The target was an archease domain-containing protein from Desulfomonile tiedjei.

Target sequence: MMTKDTDRGWSFLEHTADIRMEIRGGNLAELFQNAALGLMDTLFSGCPIAREKNILLEIEELTVEELLVTWLREILYRYQTEGLALADLNVLEISQNKVTGNLVWGSPPENCLPEAEIKGVTYHGLSVQEHESGYLAHIVFDI

Starting minibinder: MEREKEAVLAALREGDRAFDELFRLFFELPHRMSKGEDKRIYEELKRAHREWNIFKHEVYAALAQ

Folding the sequences together gives this model.
């Protein structure tokens, strides 16, 4: 198996275990919806998730960056502790300091296995920038 | 003065990294504790992190003067 490494123009470093996600939205609500969907897509790609449970999530933080991290951490926490995956969501209210969302959860199919294990949502390289055409954010997941 | 401000900013970034590690360790460990204890520890971690963020922003405001 040693011969495979000599055929590549790349190698893995100690930091290759991270996932960097770029998120776009025409407004903050769209940005947060896309962030949550992107997190789920990292875990489950192409899996139909049943619609079993609705949970209202309300979060307040001092900055939009902190709000985004807490938003994703809450979703990750429920995924890990409830054994459920996010099927859908709707952001009901949002500002720079608050988000309220209705999250729809369900069990993934028996033959749908997670593609990655996310161990954290981090402040590394975290940014949320507003532009004329909407919002752009960057966030890093530990895996 | 500029060196001192940079040292403070570097220390704040280290605090952020420490909380990233605490959340990572919490999420990595198999949760064999009761569901109630697991939730309580998570809520306390979130509370501590919020207090850190409040302090951090007070320092940013002081440095911007």

Every structure and effect on binding here was computed from a model's view of the interface, not measured.

The first candidate changed the binder's Phe26 to Met, Phe27 to Val, Glu28 to Lys and His49 to Arg, and was predicted to be very damaging. No reliable pose emerged. Both phenylalanines had rested against target Tyr77, and His49 against target Tyr123. Glu28 had paired with target Lys119, so its charge reversal may have compounded the loss of aromatic packing.

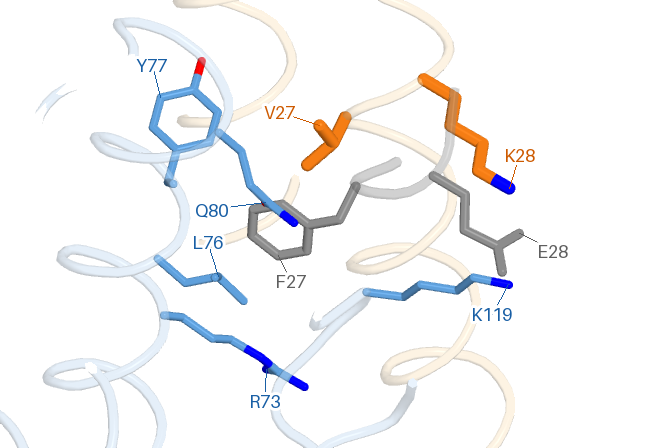
Phe27 to Val and Glu28 to Lys, with old side chains gray, new ones orange, and target residues including Tyr77 and Lys119 blue. Each close-up shows one of several predicted models, with close polar atoms joined by dashes; some don't hold up in repeat predictions, and the text doesn't count them.

Changing His49 to Gln in the starting design had a positive predicted effect, making this candidate the incumbent. Glutamine kept the packing against target Tyr123 and added a hydrogen bond to target Arg73, a natural partner for an amide oxygen. Elsewhere, binder Tyr42 gained a hydrogen bond to the backbone of target Glu74, while binder Lys56 lost its salt bridge to target Glu66.

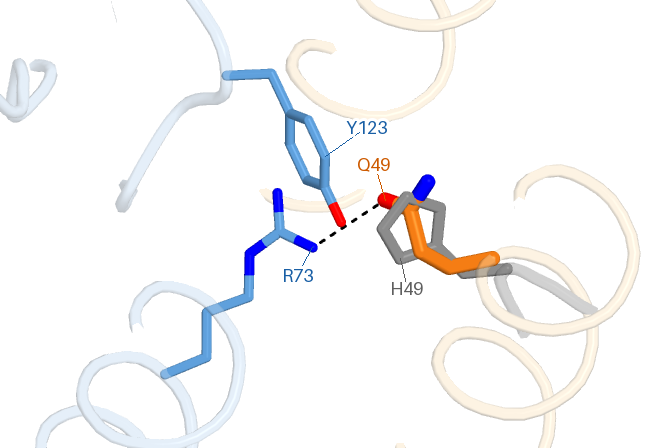
His49 to Gln beside target Arg73 and Tyr123.

Phe23 to Gln made the design far less likely to bind, by the model. Glutamine still lay against target Arg73, but binder Phe27 lost contact with target Leu76 and Lys119, and binder Tyr42 lost its hydrogen bond to the Arg73 backbone. The ring at position 23 may have braced its neighbors.

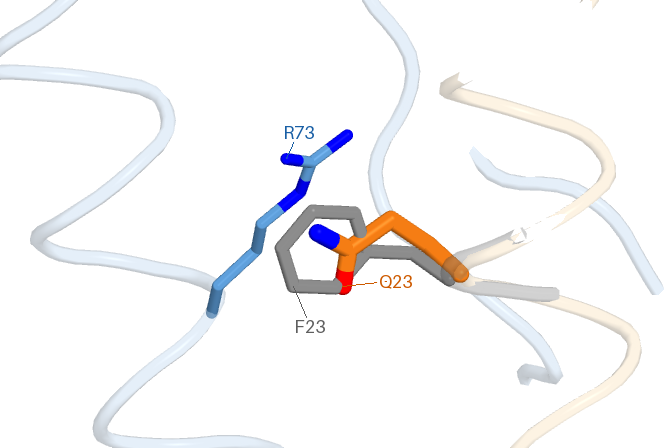
Phe23 to Gln beside target Arg73.

Glu2 to Thr, Met33 to Phe, Tyr42 to Phe and Lys56 to Arg were together predicted to be tolerated, with no clear change, so the incumbent stayed. Phe42 gave up the tyrosine's hydrogen bonds but packed against target Arg73, Glu74 and Tyr77, and Arg56 formed a salt bridge with target Glu66. Positions 2 and 33 made no lasting target contact. Gains and losses may have cancelled.

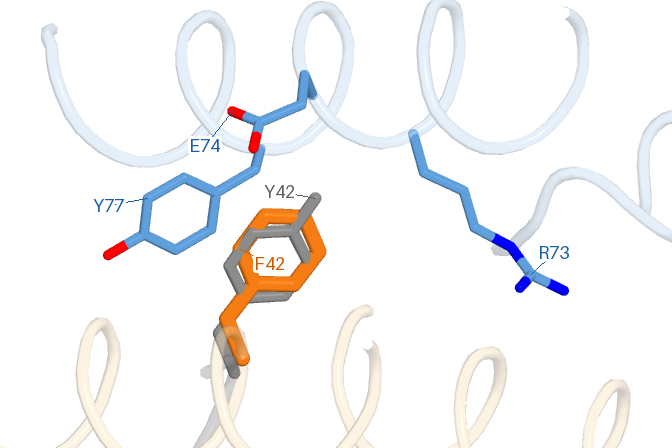
Tyr42 to Phe among target Arg73, Glu74 and Tyr77.

For Asp16 to Tyr, Asp20 to Thr, Phe23 to Asp and Asp38 to Met, the predicted effect was strongly negative. The model could not place the binder with confidence. Asp20 had formed a salt bridge with target Arg73 and a hydrogen bond to the backbone of target Tyr123. Removing that charge along with the Phe23 ring was a plausible cause, though neither change was isolated here.

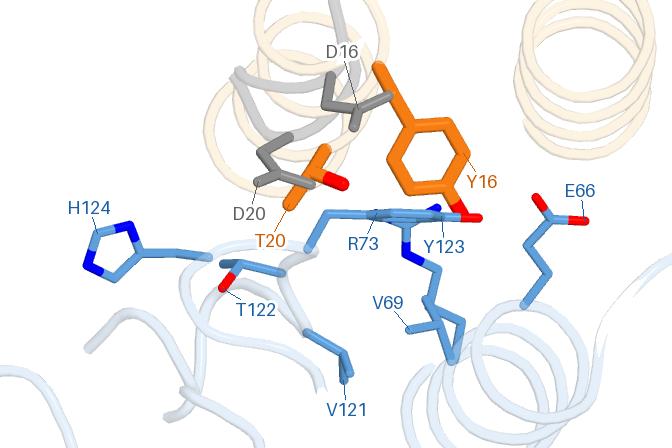
Asp20 to Thr and Asp16 to Tyr, overlaid on the earlier pose near target Arg73, Thr122 and Tyr123.

The next candidate combined Asp20 to Trp, Arg24 to Asn, Ile54 to Trp and His57 to Tyr, and was predicted to be severely damaging. Its position on the target was uncertain. Tryptophan could not replace the charge pairing of Asp20 with target Arg73, and larger rings at positions 54 and 57 may have crowded target Leu62.

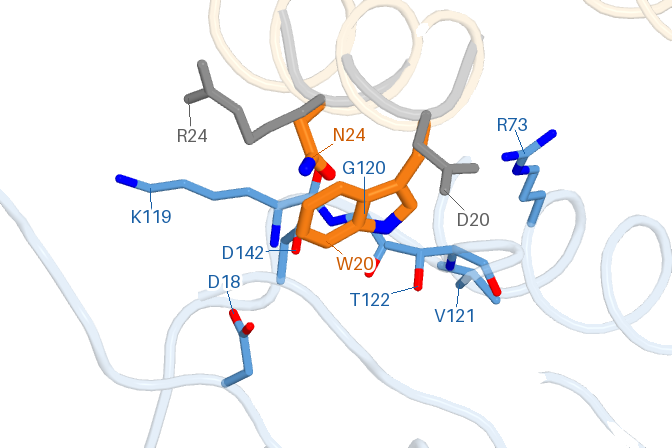
Asp20 to Trp and Arg24 to Asn, overlaid on the earlier pose near target Arg73, Lys119 and Asp142.

With Pro30 to Ile and Tyr42 to Phe, the model found binding much less likely. It offered no dependable pose. Phe42 had already appeared in a tolerated candidate, which cast suspicion on position 30, although the proline had no steady contact with the target.

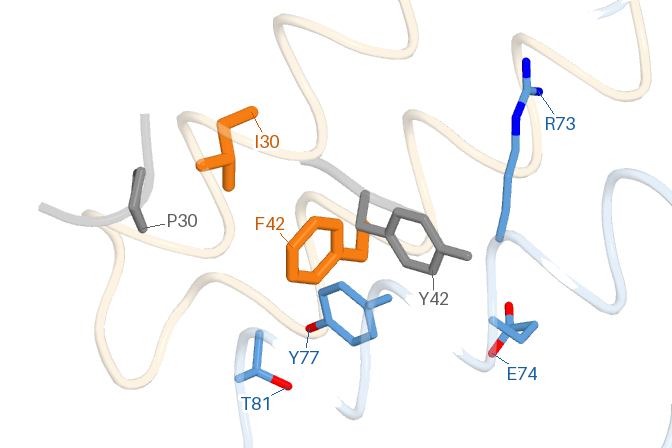
Tyr42 to Phe and Pro30 to Ile, overlaid on the earlier pose near target Arg73, Glu74, Tyr77 and Thr81.

Phe23 to Asn with Phe27 to Ala had a large negative predicted effect. Asn23 still met target Arg73. Phe27, however, had spanned target Leu76, Tyr77, Gln80 and Lys119, and alanine only grazed the last two. Binder Phe26 also lost contact with Tyr77. A methyl group was probably too small to fill this patch.

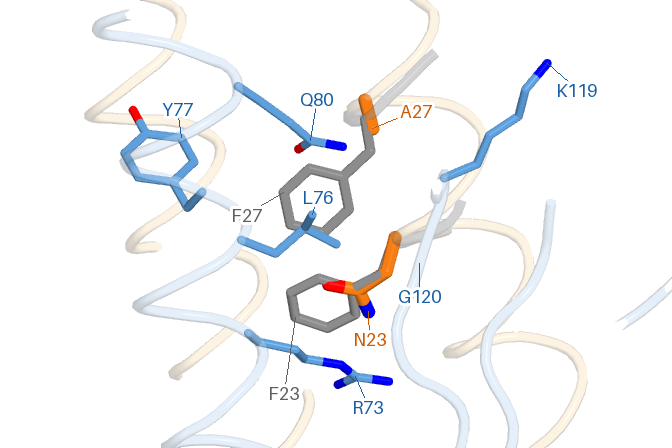
Phe27 to Ala and Phe23 to Asn near target Arg73, Leu76, Tyr77, Gln80 and Lys119.

Phe27 to Thr and Lys56 to Met were predicted to be highly damaging as a pair. No convincing complex formed in the model. Lys56 had only brushed the target, so replacing the broad Phe27 ring with a short, polar side chain seemed the likelier cause.

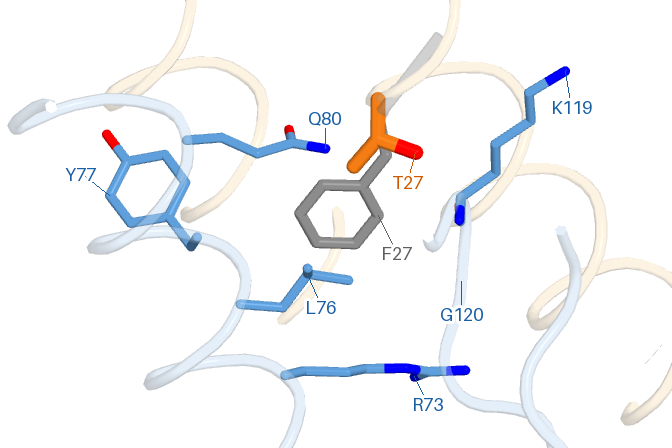
Phe27 to Thr, overlaid on the earlier pose near target Leu76, Tyr77, Gln80 and Lys119.

The predicted effect of Asp16 to Ser with Lys39 to Leu was negative. Leu39 packed against target Tyr77 and hydrogen bonded to it through its own backbone, where lysine had hardly reached. Ser16 lost the aspartate's contact with target Tyr123, which may have outweighed that gain.

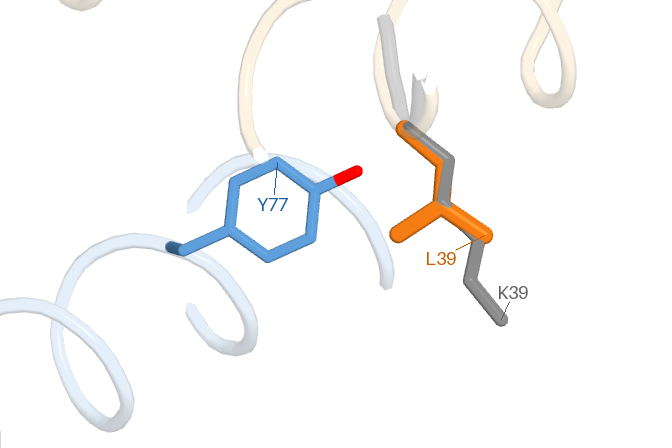
Lys39 to Leu beside target Tyr77.

Pro30 to Ile, on its own, left the design far less likely to bind, by the model. No trustworthy pose remained, and the old contacts did not explain why. Proline restricts the backbone and can bend a helix, so the substitution may have altered the binder's shape in this sequence background.

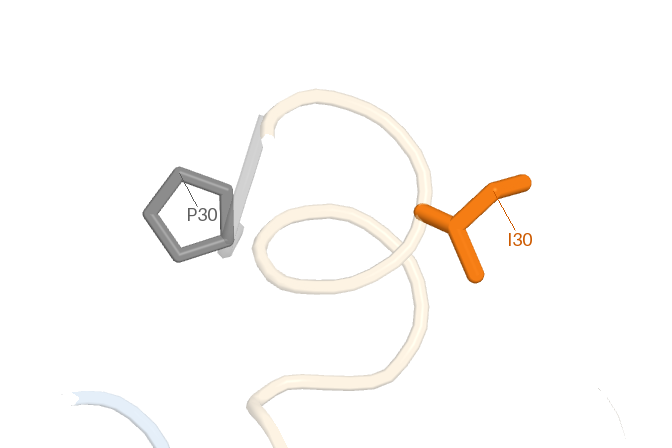
Pro30 to Ile, overlaid on the earlier pose, with no target residue near enough to draw.

Tyr42 to Asp, Gln49 to Met, Arg50 to Ser and His57 to Asp had a strongly negative predicted effect. The binder's placement was unresolved. The old side chains had made polar contacts with target Glu74, Arg73, Glu61 and Glu66, respectively. Adding two acids and removing an arginine probably suited this glutamate-rich surface poorly.

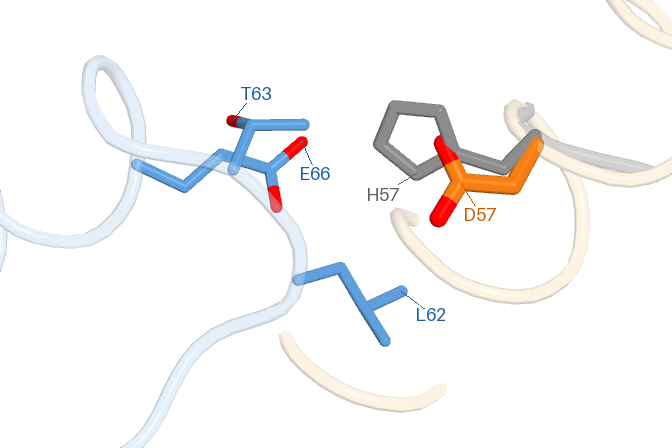
His57 to Asp, overlaid on the earlier pose near target Leu62, Thr63 and Glu66.

Tyr42 to Phe with Ile54 to Lys was predicted to be advantageous, and both joined Gln49 in the incumbent. Phe42 packed against target Arg73, Glu74 and Tyr77 without the hydroxyl's hydrogen bonds. Lys54 kept the contact with target Leu62, and its charge may have complemented the nearby acids. Binder Arg24 also gained a salt bridge to target Asp142 and a hydrogen bond to the backbone of target Ile143. Neither substitution was tested alone.

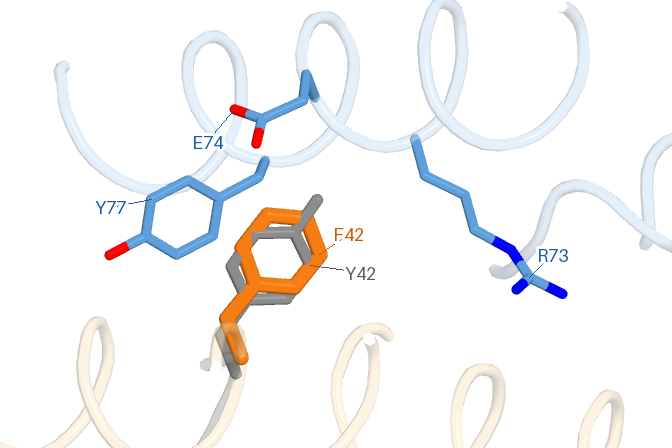
Tyr42 to Phe beside target Arg73, Glu74 and Tyr77.

Against this new incumbent, Glu2 to Thr with Pro30 to Ile was predicted to be very damaging. The model settled on no credible pose. Neither original residue had consistently touched the target, again suggesting an indirect effect.

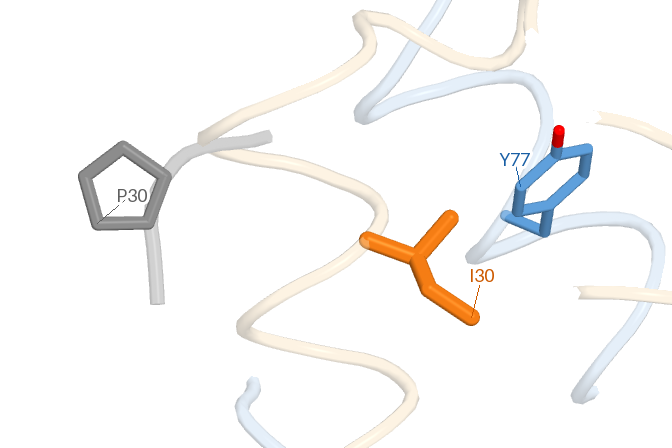
Pro30 to Ile, overlaid on the earlier pose near target Tyr77.

Asp16 to Asn, Pro30 to Ile, Asp38 to Ala and Lys56 to Arg made binding more likely, by the model, and all four entered the incumbent. Ile30 now packed against target Tyr77, Gln80 and Thr81. Asn16 preserved the contact with target Tyr123, and Arg56 paired with target Glu66, although binder Arg24 lost its recently gained polar contacts.

Ala38 only skimmed Tyr77 and Thr81, but removing a charge there may have let the hydrophobic isoleucine settle on the same patch. That was only an inference, since no candidate isolated which companion substitution made Ile30 acceptable.

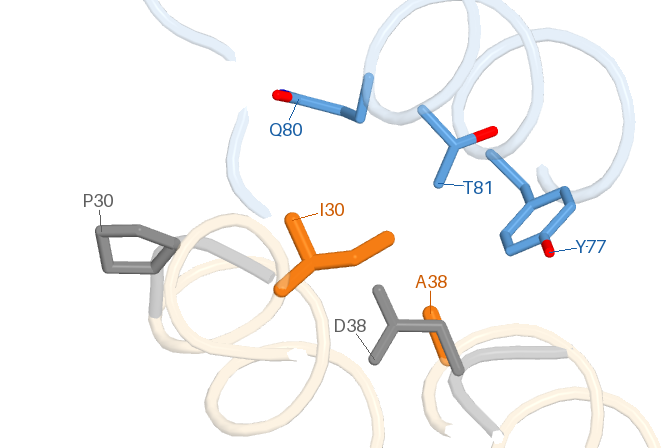
Pro30 to Ile and Asp38 to Ala near target Tyr77, Gln80 and Thr81.

For Asp20 to Thr with Phe27 to Gln, the predicted effect was sharply negative. Thr20 touched only target Thr122, losing the links to target Arg73 and Tyr123. Gln27 hydrogen bonded to the backbone of target Ile118 and Lys119 but no longer packed against target Tyr77. The new bonds apparently could not make up for the lost salt bridge and ring.

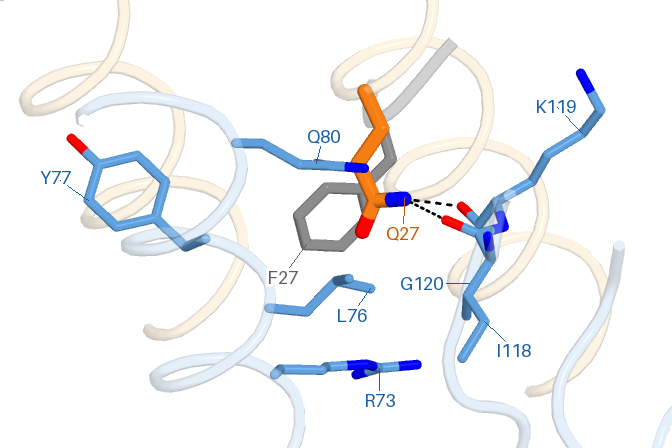
Phe27 to Gln near target Leu76, Tyr77, Gln80, Ile118 and Lys119.

Ala38 to Ile with Arg50 to Gly was predicted to be damaging. Ile38 reached target Tyr77 while binder Ile30 lost it, as though they competed for space. Gly50 gave up the salt bridge to target Glu61, and glycine may also have loosened the helix. The salt bridge between binder Lys35 and target Glu82 disappeared too.

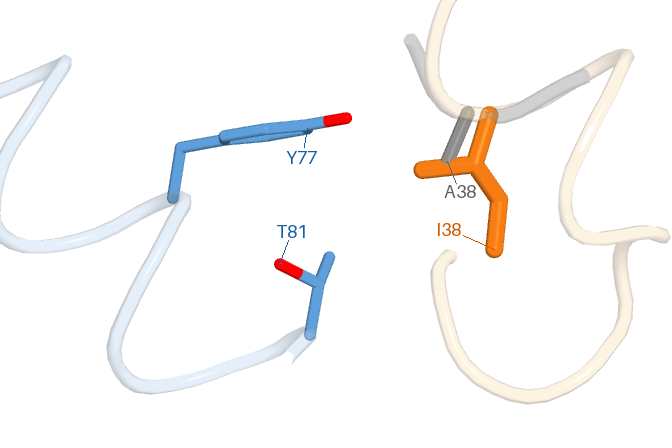
Ala38 to Ile beside target Tyr77 and Thr81.

The best design overall carried Asp16 to Asn, Pro30 to Ile, Asp38 to Ala, Tyr42 to Phe, His49 to Gln, Ile54 to Lys and Lys56 to Arg. By the model, it was far more likely to bind than the start, and its interface was confidently predicted.

Final sequence: MEREKEAVLAALREGNRAFDELFRLFFELIHRMSKGEAKRIFEELKRAQREWNKFRHEVYAALAQ

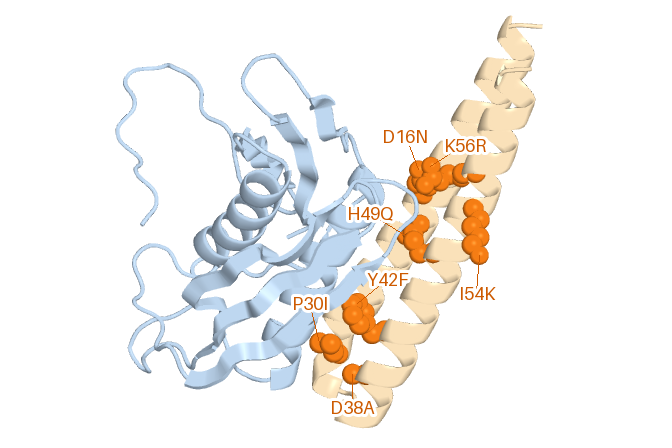
The whole final complex, with the target pale blue, the binder pale orange and side chains that differ from the start as orange spheres.

On the binder's first helix, the predictions favored an acid at position 20 to link target Arg73 with the Tyr123 backbone, and phenylalanines at 23, 26 and 27 to cover the patch around target Arg73, Leu76 and Tyr77. Aspartate or asparagine at 16 kept contact with Tyr123, and an acid at 28 matched target Lys119.

On the second helix, they favored a ring at 42, with the hydroxyl dispensable, and glutamine at 49 to hydrogen bond with Arg73. The preferred design also set positive side chains at 46, 50 and 56 against target Glu74, Glu61 and Glu66, with binder Lys54 and His57 resting on target Leu62.

The predictions went against candidates with small or polar residues at 23 or 27, without Asp20, or with new acids facing the target's glutamates, though most of that evidence came from combined substitutions. Isoleucine at 30 was favored only alongside Asn16, Ala38 and Arg56, and was predicted to be very damaging in every other setting tried.